Mutating a minibinder against an AcrR family transcriptional regulator

The target is an AcrR family transcriptional regulator from Pseudomonadota.

Target sequence: MEEVAKRAKVGIGTLYRRFATREALLAATSNERFMAVATTSRARAVNLEPGDALRQFLEELAENTSVYHSLAASLGTVIQHGTPGCTAITAEGQRLLQCAQEAGIVRPDASFDDIICVVSAIAIAVEKSSAPTVRIAHLVDLLLDGMRVR

Starting binder: HMTFEEQFEAKARRAAANVKRLKELLGLPGPLSDEDEAEVDRLVDESYELYEEMEELEAKIAAEEAANGDGD

This is the structural model for those sequences.
């Protein structure tokens, strides 16, 4: 028996009451994916300007959210759950947004909730695209251009 | 004739298998195919139903244990 299967069985027997909604289940089953996005972003950011760090985080989040329609459509609700992955994504996204705003790149009235809403829309739009990575990068670029300080 | 406990364990095994399958499908790179997306939809719906049924079975198990304790 693989260690992962063993741990999943223990987790399910203990946690089933906590997953009363579709969004809670999606948060739990996407936990490693979200954690990877956050972890990779934090490691990457040490070598990037704040605007580039935020851009690449949003691109990865959109790409990793676009894998499933209900995940993309529900991202704002899913991300509010207390799983380690959702917590890590929220913390990293807020950190990057604040850094970009402090650097004078992103307008100060942009909120993380607004950004998540737009990321959700982008993920839905590219869900069936033949070239989703390129389309995501273009749409995120348009979003960030609209959010620049003038 | 399955006891309430046996029914609970059977549903728990199905729920665990569904979570494992969901993690596999949701871990694939890129968007799901239409077929895989329908499978994820089915597994999420079934998992929700299983969790509700397991909660009901826990209540029945507890009631049965209380009745048997009174019967002693």
């Amino acid at each position: 028996m693989e260690e992962v299967a063993k741990r999943a069985k223990v987790g399910i027997g203990t946690l089933y009451r906590r997953f009363a909604t579709r969004e809670a289940l999606l948060a739990a089953t996407s936990n490693e994916r979200f954690m990877a996005v956050a972890t990779t972003s934090r490691a990457r950011a040490v070598n990037l300007e704040p605007g580039d760090a935020l851009r690449q985080f949003l691109e990865e989040l959109a790409e990793n959210t676009s894998v499933y329609h209900s995940l993309a459509a529900s991202l704002g609700t899913v991300i509010q759950h207390g799983t380690p992955g959702c917590t890590a994504i929220t913390a990293e996204g807020q950190r990057l947004l604040q850094c970009a705003q402090e650097a004078g790149i992103v307008r100060p009235d942009a909120s993380f909730d607004d950004i998540i809403c737009v990321v959700s829309a982008i993920a839905i739009a590219v869900e069936k695209s033949s070239a989703p990575t390129v389309r995501i990068a273009h749409l995120v670029d348009l979003l960030l251009d609209g959010m620049r300080v003038r | 004739h399955m006891t309430f406990e046996e029914q609970f364990e059977a549903k728990a095994r199905r729920a665990a298998a569904n979570v494992k399958r969901l993690k596999e499908l949701l871990g694939l790179p890129g968007p799901l195919s239409d077929e895989d997306e329908a499978e994820v939809d089915r597994l999420v719906d079934e998992s929700y139903e299983l969790y509700e049924e397991m909660e009901e079975l826990e209540a029945k198990i507890a009631a049965e244990e209380a009745a048997n304790g009174d019967g002693d």

Nothing here was measured in a lab: the structures and all effects on binding are a model's predictions.

Step 1. The binder received Ala16Leu in helix 1 and Asp34Asn in helix 2. Ala16 had only grazed target Ile12, while Asp34 formed a salt bridge with target Lys128. Predicted binding was essentially unchanged, so the starting design remained the parent sequence. Leu16 packed against target Leu15, and Asn34 made no steady contact. Either both changes mattered little, or the added packing offset the lost charge pair.

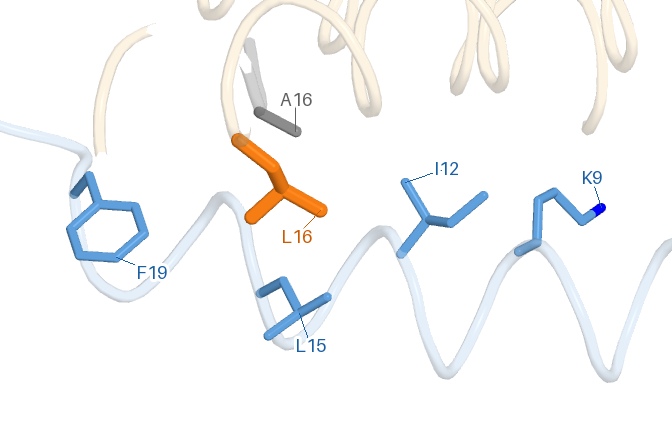
Ala16Leu near target Ile12 and Leu15, with the old side chain gray, the new one orange and target residues blue. The close-ups each come from a single predicted structure, whose polar contacts are dashed; the description keeps to bonds found in a majority of the models.

Step 2. Lys23Thr changed a helix 1 residue resting on target Thr29. It came with Leu32Met in the connecting loop, where the leucine packed on target Tyr68 and shared a backbone hydrogen bond with Val67. The calculation had no real preference, and neither mutation was kept. Thr23 and Met32 merely brushed target Thr29 and Val67, respectively, which suggests that the original contacts contributed little at this stage.

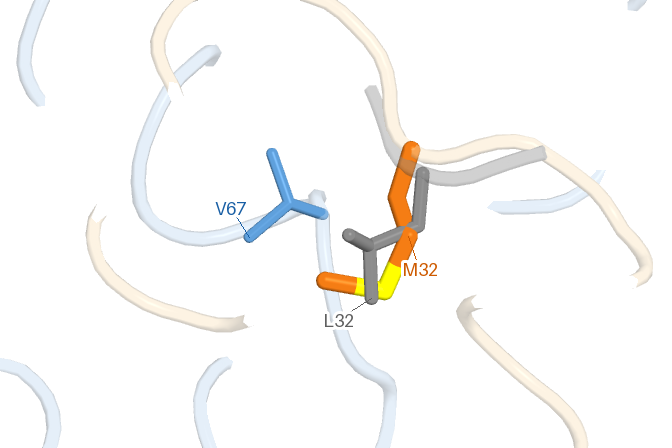
Leu32Met beside target Val67, with the old binder overlaid on the new pose.

Step 3. Phe8Tyr and Glu9Phe in helix 1 were combined with Glu65Arg in helix 2. Phe8 had packed on target Tyr16, and neither glutamate had a steady partner. This variant was expected to be a much stronger binder and became the parent sequence. In a shifted pose, Tyr8 packed on target Ile12 and Tyr16 and hydrogen-bonded to the Ile12 backbone. Phe9 and binder Ala12 also met that tyrosine, while Arg65 scarcely reached the target. Farther away, binder Glu37 gained contacts with the target's His69. Better burial of the Ile12/Tyr16 patch is a plausible explanation, though no mutation was tested alone.

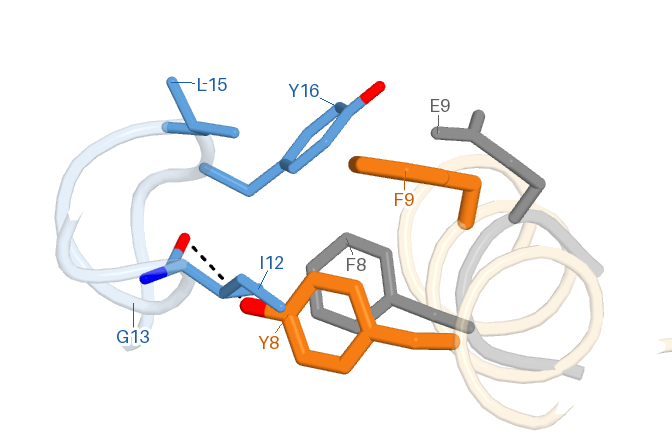
Phe8Tyr and Glu9Phe with target Ile12, Gly13, Leu15 and Tyr16.

Step 4. Asp45Glu, Tyr51Arg and Glu58Leu all fell in helix 2. Asp45 had paired with target Arg22, Tyr51 lay against Arg18 and Phe19, and Glu58 bridged to Arg18 and hydrogen-bonded to the Gly13 backbone. The set was predicted to impair binding severely and was dropped. No reliable pose emerged. Adding an arginine near target Arg18 while removing its acidic partner probably made a poor electrostatic match.

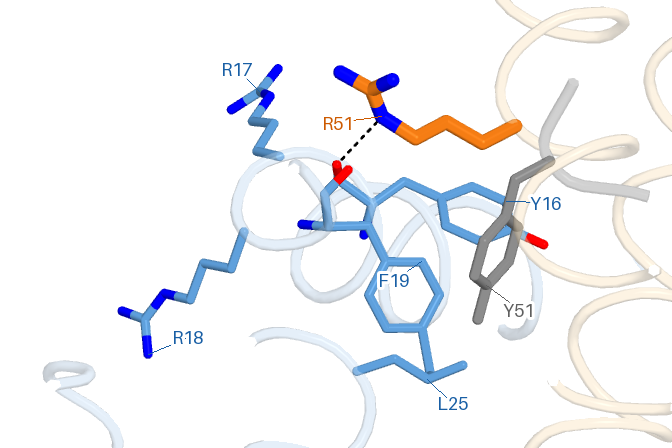
Tyr51Arg near target Arg17, Arg18 and Phe19.

Step 5. The mutations were Phe9Ser, Glu37Ala and Asp45Tyr. Phe9 had covered target Tyr16, Glu37 packed on Tyr68 and His69 and hydrogen-bonded to the latter, and Asp45 held Arg22. The variant underperformed badly in silico and was discarded. The model could not place it with confidence, perhaps because three separate parts of the interface had lost their usual side chains at once.

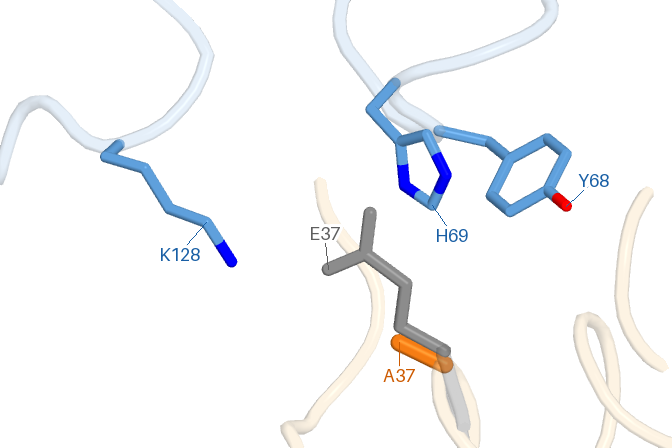
Glu37Ala, overlaid on the parent's pose, with target Tyr68, His69 and Lys128.

Step 6. Gly30Phe altered a loop residue lightly touching target Arg33 and Val67. Asp41Phe replaced a helix 2 residue that packed on target Tyr68 and hydrogen-bonded to it and His69. The calculation strongly disfavored the pair, leaving the parent sequence in place. There was no convincing complex to inspect. Phenylalanine cannot reproduce the aspartate's hydrogen bonds, and either new ring may have been too bulky.

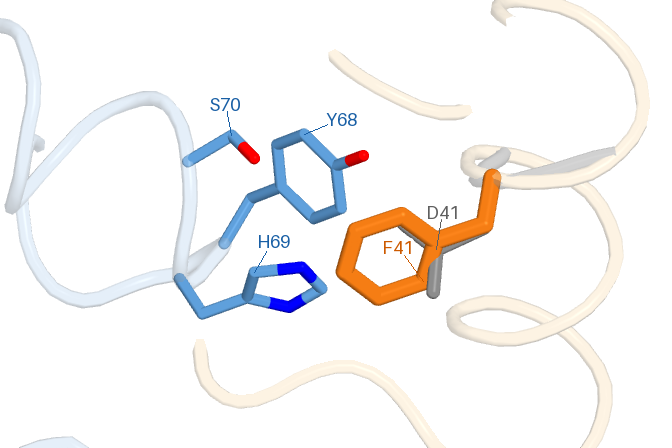
Asp41Phe, overlaid on the parent's pose, near target Tyr68, His69 and Ser70.

Step 7. Gly30Pro changed the same lightly engaged glycine, together with Tyr48Leu in helix 2. Tyr48 had packed on target Thr21 and Arg22 and hydrogen-bonded to their backbone and that of Phe19. A large improvement in binding was predicted, and both mutations entered the parent sequence. Pro30 packed against target Glu63 and Val67, and binder Leu32 traded its Tyr68 contact for packing on Val67. Leu48 still lay on target Thr21 and Arg22, without the hydrogen bonds. Proline may have stiffened the loop while adding compact nonpolar surface, but its share cannot be separated from the leucine's.

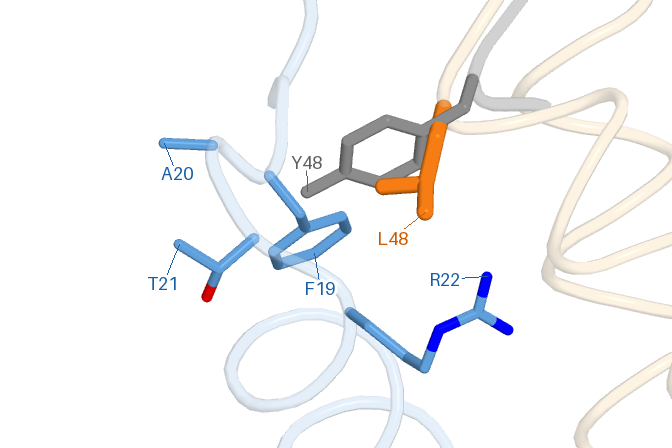
Tyr48Leu with target Phe19, Ala20, Thr21 and Arg22.

Step 8. Lys23Phe and Tyr51Trp replaced side chains resting on target Thr29 and on Arg18 and Phe19, respectively. The result was expected to be a far weaker binder and was set aside. Its pose was too uncertain to interpret. Tryptophan may have outgrown the tyrosine's space, although the new ring at position 23 could also have been responsible.

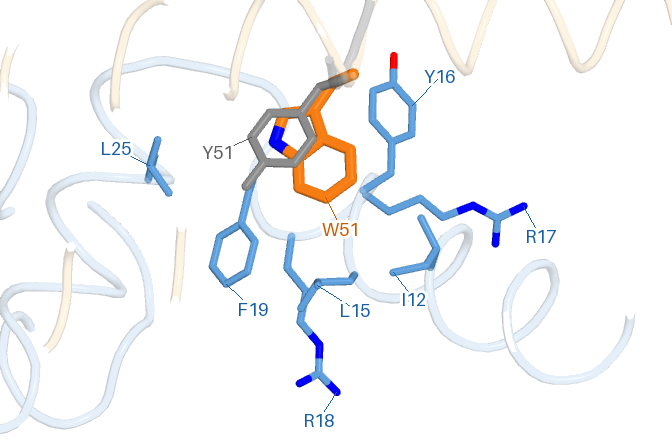
Tyr51Trp among target Tyr16, Arg17, Arg18 and Phe19.

Step 9. Phe9Glu was paired with Lys23Gln. In the parent sequence, Phe9 packed on target Ile12 and Tyr16, and Lys23 on Thr29. The variant underperformed in silico and was not retained. Gln23 preserved the Thr29 contact, but Glu9 found no steady partner. The pose shifted, and binder Tyr51 and Glu58 both let go of target Arg18, with Glu58 turning to Tyr16. Losing the aromatic ring seems the likelier cause.

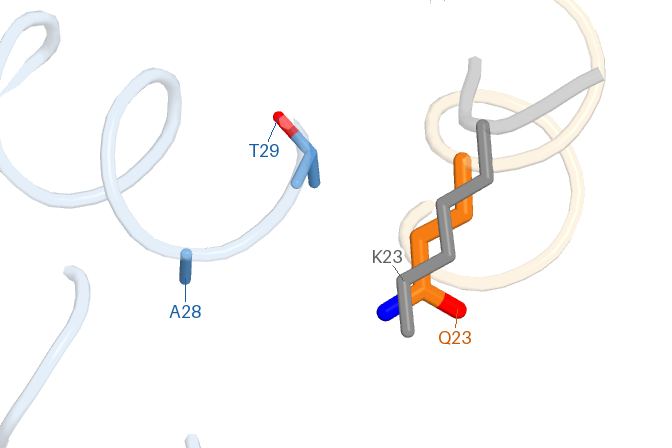
Lys23Gln beside target Ala28 and Thr29.

Step 10. Gly27Glu, at the end of helix 1, accompanied Asp45Ala and Glu55Val. Gly27 had hydrogen-bonded through its backbone to target Arg33, Asp45 paired with Arg22, and Glu55 just reached Arg18. Predicted binding was greatly impaired, so all three were dropped. Glu27 kept the backbone bond but put a negative charge near target Glu32. Ala45 and Val55 had no steady contacts, and binder Tyr51 and Glu58 also lost theirs. Charge repulsion and the missing salt bridges probably added up.

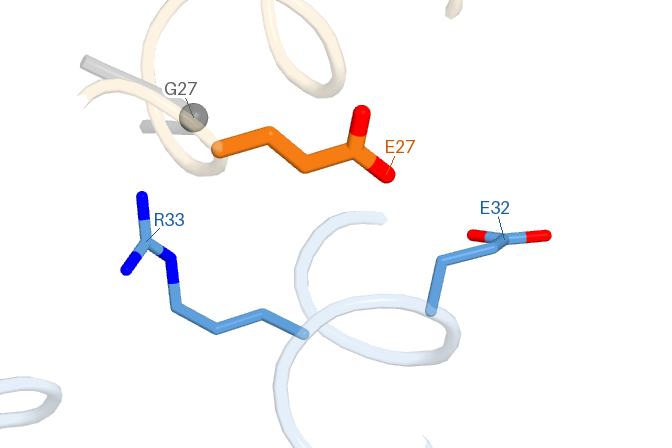
Gly27Glu with target Glu32 and Arg33.

Step 11. Ala62Phe, late in helix 2, and Asp72Asn, at the C-terminus, changed residues with no lasting target contact. In silico the variant performed about as well as the parent sequence, which stayed in use. Neither new side chain engaged the target, although binder Leu26 picked up packing on target Thr29. Both positions apparently lay outside the working interface.

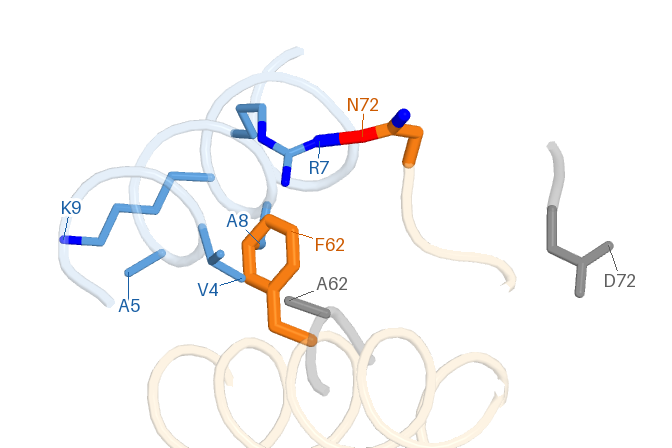
Ala62Phe and Asp72Asn with target Val4, Ala5, Arg7, Ala8 and Lys9.

Step 12. Phe9Tyr, Met54Phe and Glu58Leu were made together. Phe9 had covered target Ile12 and Tyr16, while Met54 packed on Arg18 and Glu58 formed a salt bridge with it. The calculation disfavored this combination, and it went no further. Tyr9 moved to target Ala8, hydrogen-bonding to the backbone there and at Arg7. Phe54 settled on target Tyr16 and Leu58 on Ile12. These contacts apparently did not make up for releasing target Arg18, which binder Tyr51 also left.

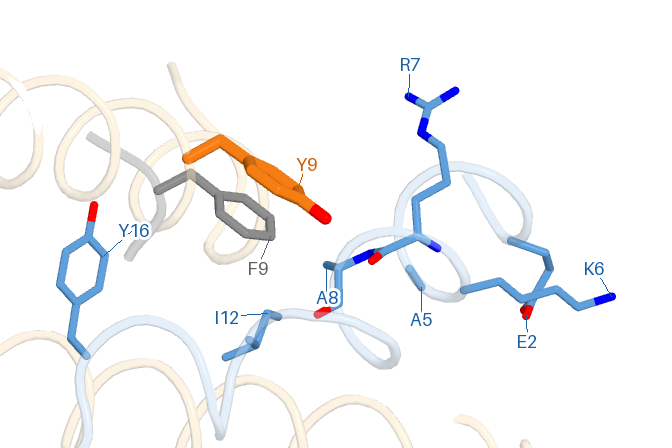
Phe9Tyr near target Arg7, Ala8, Ile12 and Tyr16.

Step 13. Pro31Ser changed a loop residue grazing target Glu127, and Glu37Asp shortened a nearby acid. Glu37 had packed on target Tyr68 and His69, hydrogen-bonded to His69 and paired with Lys128, despite lying near Glu127. The variant was expected to be a weaker binder and was rejected. Asp37 kept Tyr68 and its unfavorable proximity to Glu127, but lost His69 and Lys128, presumably for lack of reach. Ser31 skimmed target Val67, which binder Pro30 no longer packed against.

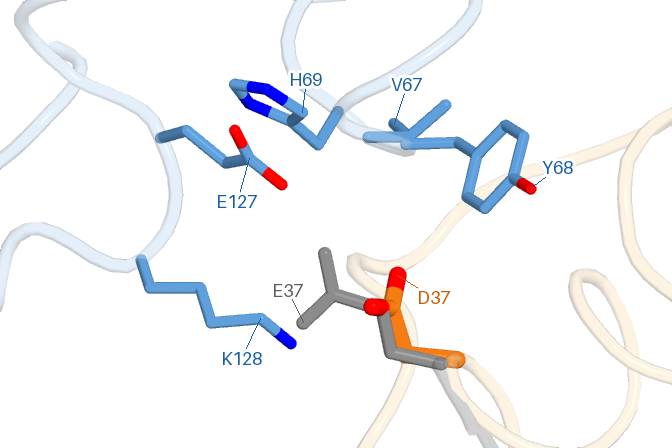
Glu37Asp with target Tyr68, His69, Glu127 and Lys128.

Step 14. Lys23Ile and Leu26Ala both lay in helix 1. Lys23 had rested on target Thr29, and Leu26 packed on Tyr68 while its backbone bonded to Arg33. The pair was strongly disfavored by the calculation and was not kept. No dependable pose was found. Since threonine at 23 had been tolerated in step 2, I would suspect the loss of leucine's bulk against target Tyr68, without clearing the isoleucine.

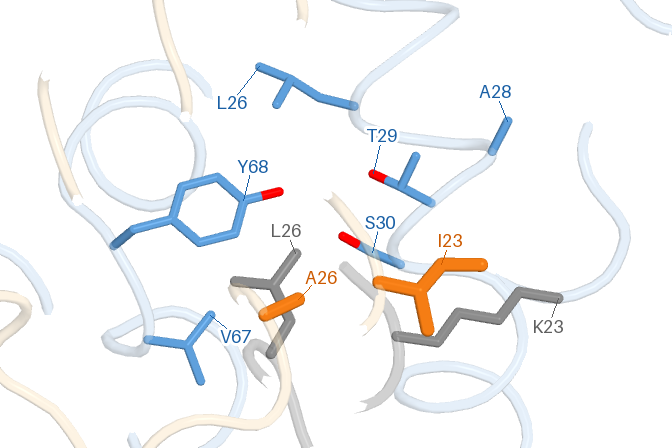
Leu26Ala and Lys23Ile near target Thr29, Val67 and Tyr68.

Step 15. Arg13Lys changed a helix 1 residue with no steady partner, while Glu37Gln neutralized the acid touching target Tyr68, His69 and Lys128. The mutations were predicted to impair binding, and the parent sequence stood. Lys13 remained unengaged. Gln37 kept the Tyr68 and His69 contacts and added hydrogen bonds to the target backbone, but both its salt bridge to Lys128 and that of binder Asp34 were gone. Together with step 13, this suggested that position 37 needed length as well as charge.

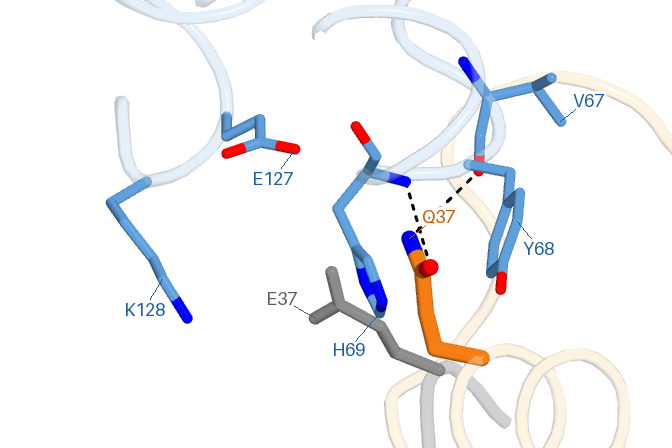
Glu37Gln with target Val67, Tyr68, His69 and Lys128.

Step 16. Val40Ala, Val44Gly and Leu48Gln ran along one face of helix 2. The original residues had packed on target Tyr68, on Arg22 and Leu25, and on Thr21 and Arg22, respectively. This design fell far behind the parent sequence in silico and was abandoned. The model gave no trustworthy placement. The mutations probably stripped away a central hydrophobic ridge, and glycine may also have destabilized the helix.

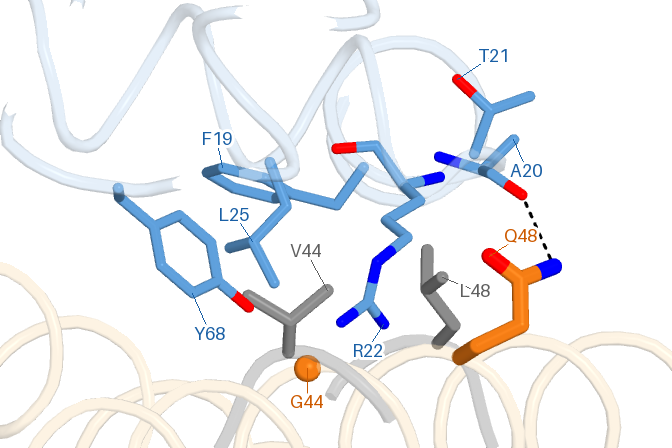
Leu48Gln and Val44Gly near target Thr21, Arg22, Leu25 and Tyr68.

Step 17. Gly27Gln, Asp41Ile and Tyr51Asp came next. Gly27 had made a backbone bond to target Arg33, Asp41 hydrogen-bonded to Tyr68 and His69, and Tyr51 packed on Arg18 and Phe19. Much weaker binding was predicted, and none was carried forward. The binding mode was unresolved. Lost hydrogen bonds at 41, lost aromatic packing at 51 or a strained helix end at 27 could each have contributed.

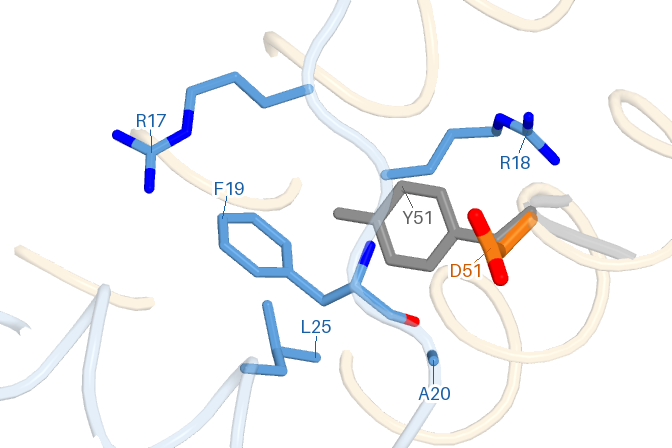
Tyr51Asp, overlaid on the parent's pose, near target Arg18 and Phe19.

Step 18. Glu58His replaced the salt-bridge partner of target Arg18, and Arg65Asn changed a residue that by now had no stable contact. The calculation disfavored the variant heavily, so it was dropped. His58 packed on target Ile12 instead, and Asn65 stayed unengaged. The broken salt bridge was the clearest suspect, although the contacts alone did not explain so large a loss.

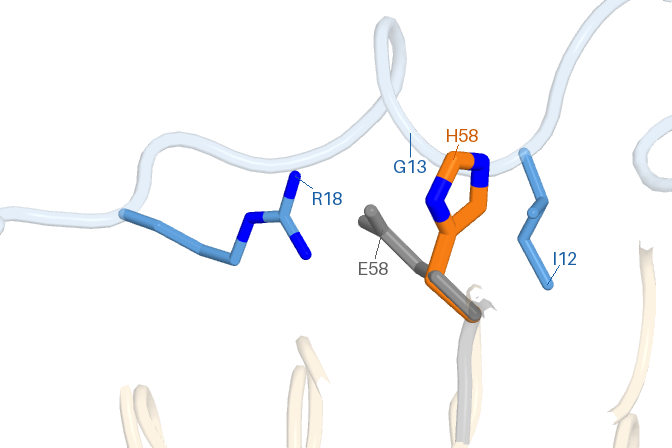
Glu58His with target Ile12, Gly13 and Arg18.

Step 19. Tyr8Phe and Phe9Glu restored the starting residues at these positions. Tyr8 had packed on target Ile12, and Phe9 on Ile12 and Tyr16. The reversion underperformed in silico and was not adopted. Phe8 lay on target Tyr16 and Glu9 against Lys9. As in step 9, binder Tyr51 and Glu58 lost target Arg18, suggesting that the Tyr8/Phe9 pair helped position helix 2 as well as covering its own patch.

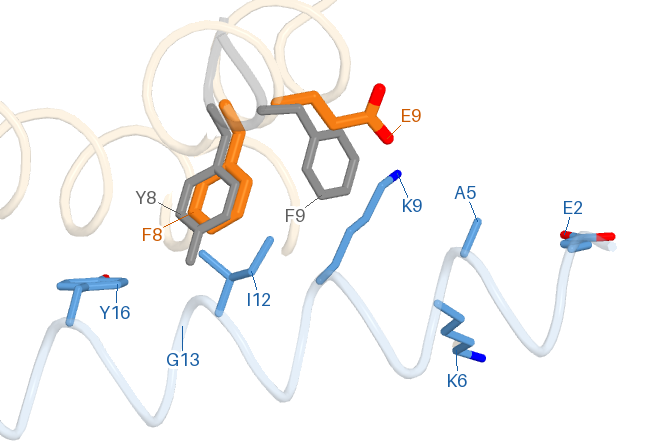
Phe9Glu and Tyr8Phe near target Lys9, Ile12 and Tyr16.

The best design was the one from step 7, carrying Phe8Tyr, Glu9Phe, Gly30Pro, Tyr48Leu and Glu65Arg. It had a confidently modelled interface and was expected to be a much stronger binder than the starting design.

Final sequence: HMTFEEQYFAKARRAAANVKRLKELLGLPPPLSDEDEAEVDRLVDESLELYEEMEELEAKIAAERAANGDGD

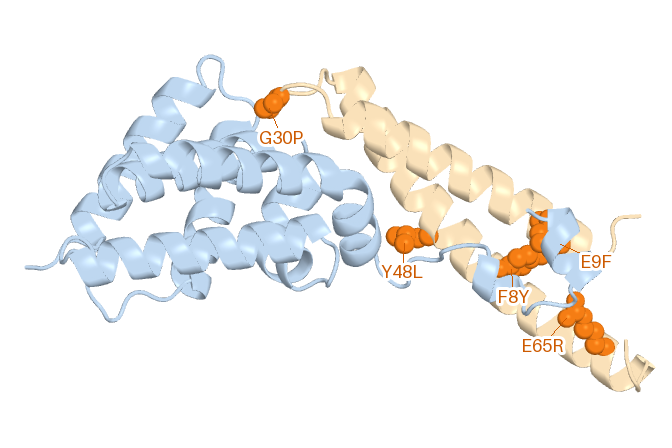
The final complex, with the target pale blue, the binder pale orange and side chains differing from the start as orange spheres.

Because mutations came in groups, the preferences at individual positions are inferences. For packing, the predictions favored binder Tyr8 and Phe9 over target Ile12 and Tyr16, and binder Tyr51 against target Arg18 and Phe19. They also favored aliphatic side chains at binder positions 26, 40, 44 and 48, covering target Tyr68, Leu25, Arg22 and Thr21. Around the loop, the preferred design had Gly27 bonding to target Arg33 and a compact Pro30 on target Val67.

The favored polar contacts came from binder acids: Glu58 for target Arg18, Asp45 for Arg22, Asp41 for Tyr68 and His69, and Glu37 for His69 and Lys128. The predictions argued against replacing those acids, shortening the one at 37, thinning the hydrophobic ridge, swapping out Tyr51 or putting negative charge near target Glu32. Changes at the unengaged positions 62 and 72 offered no predicted gain.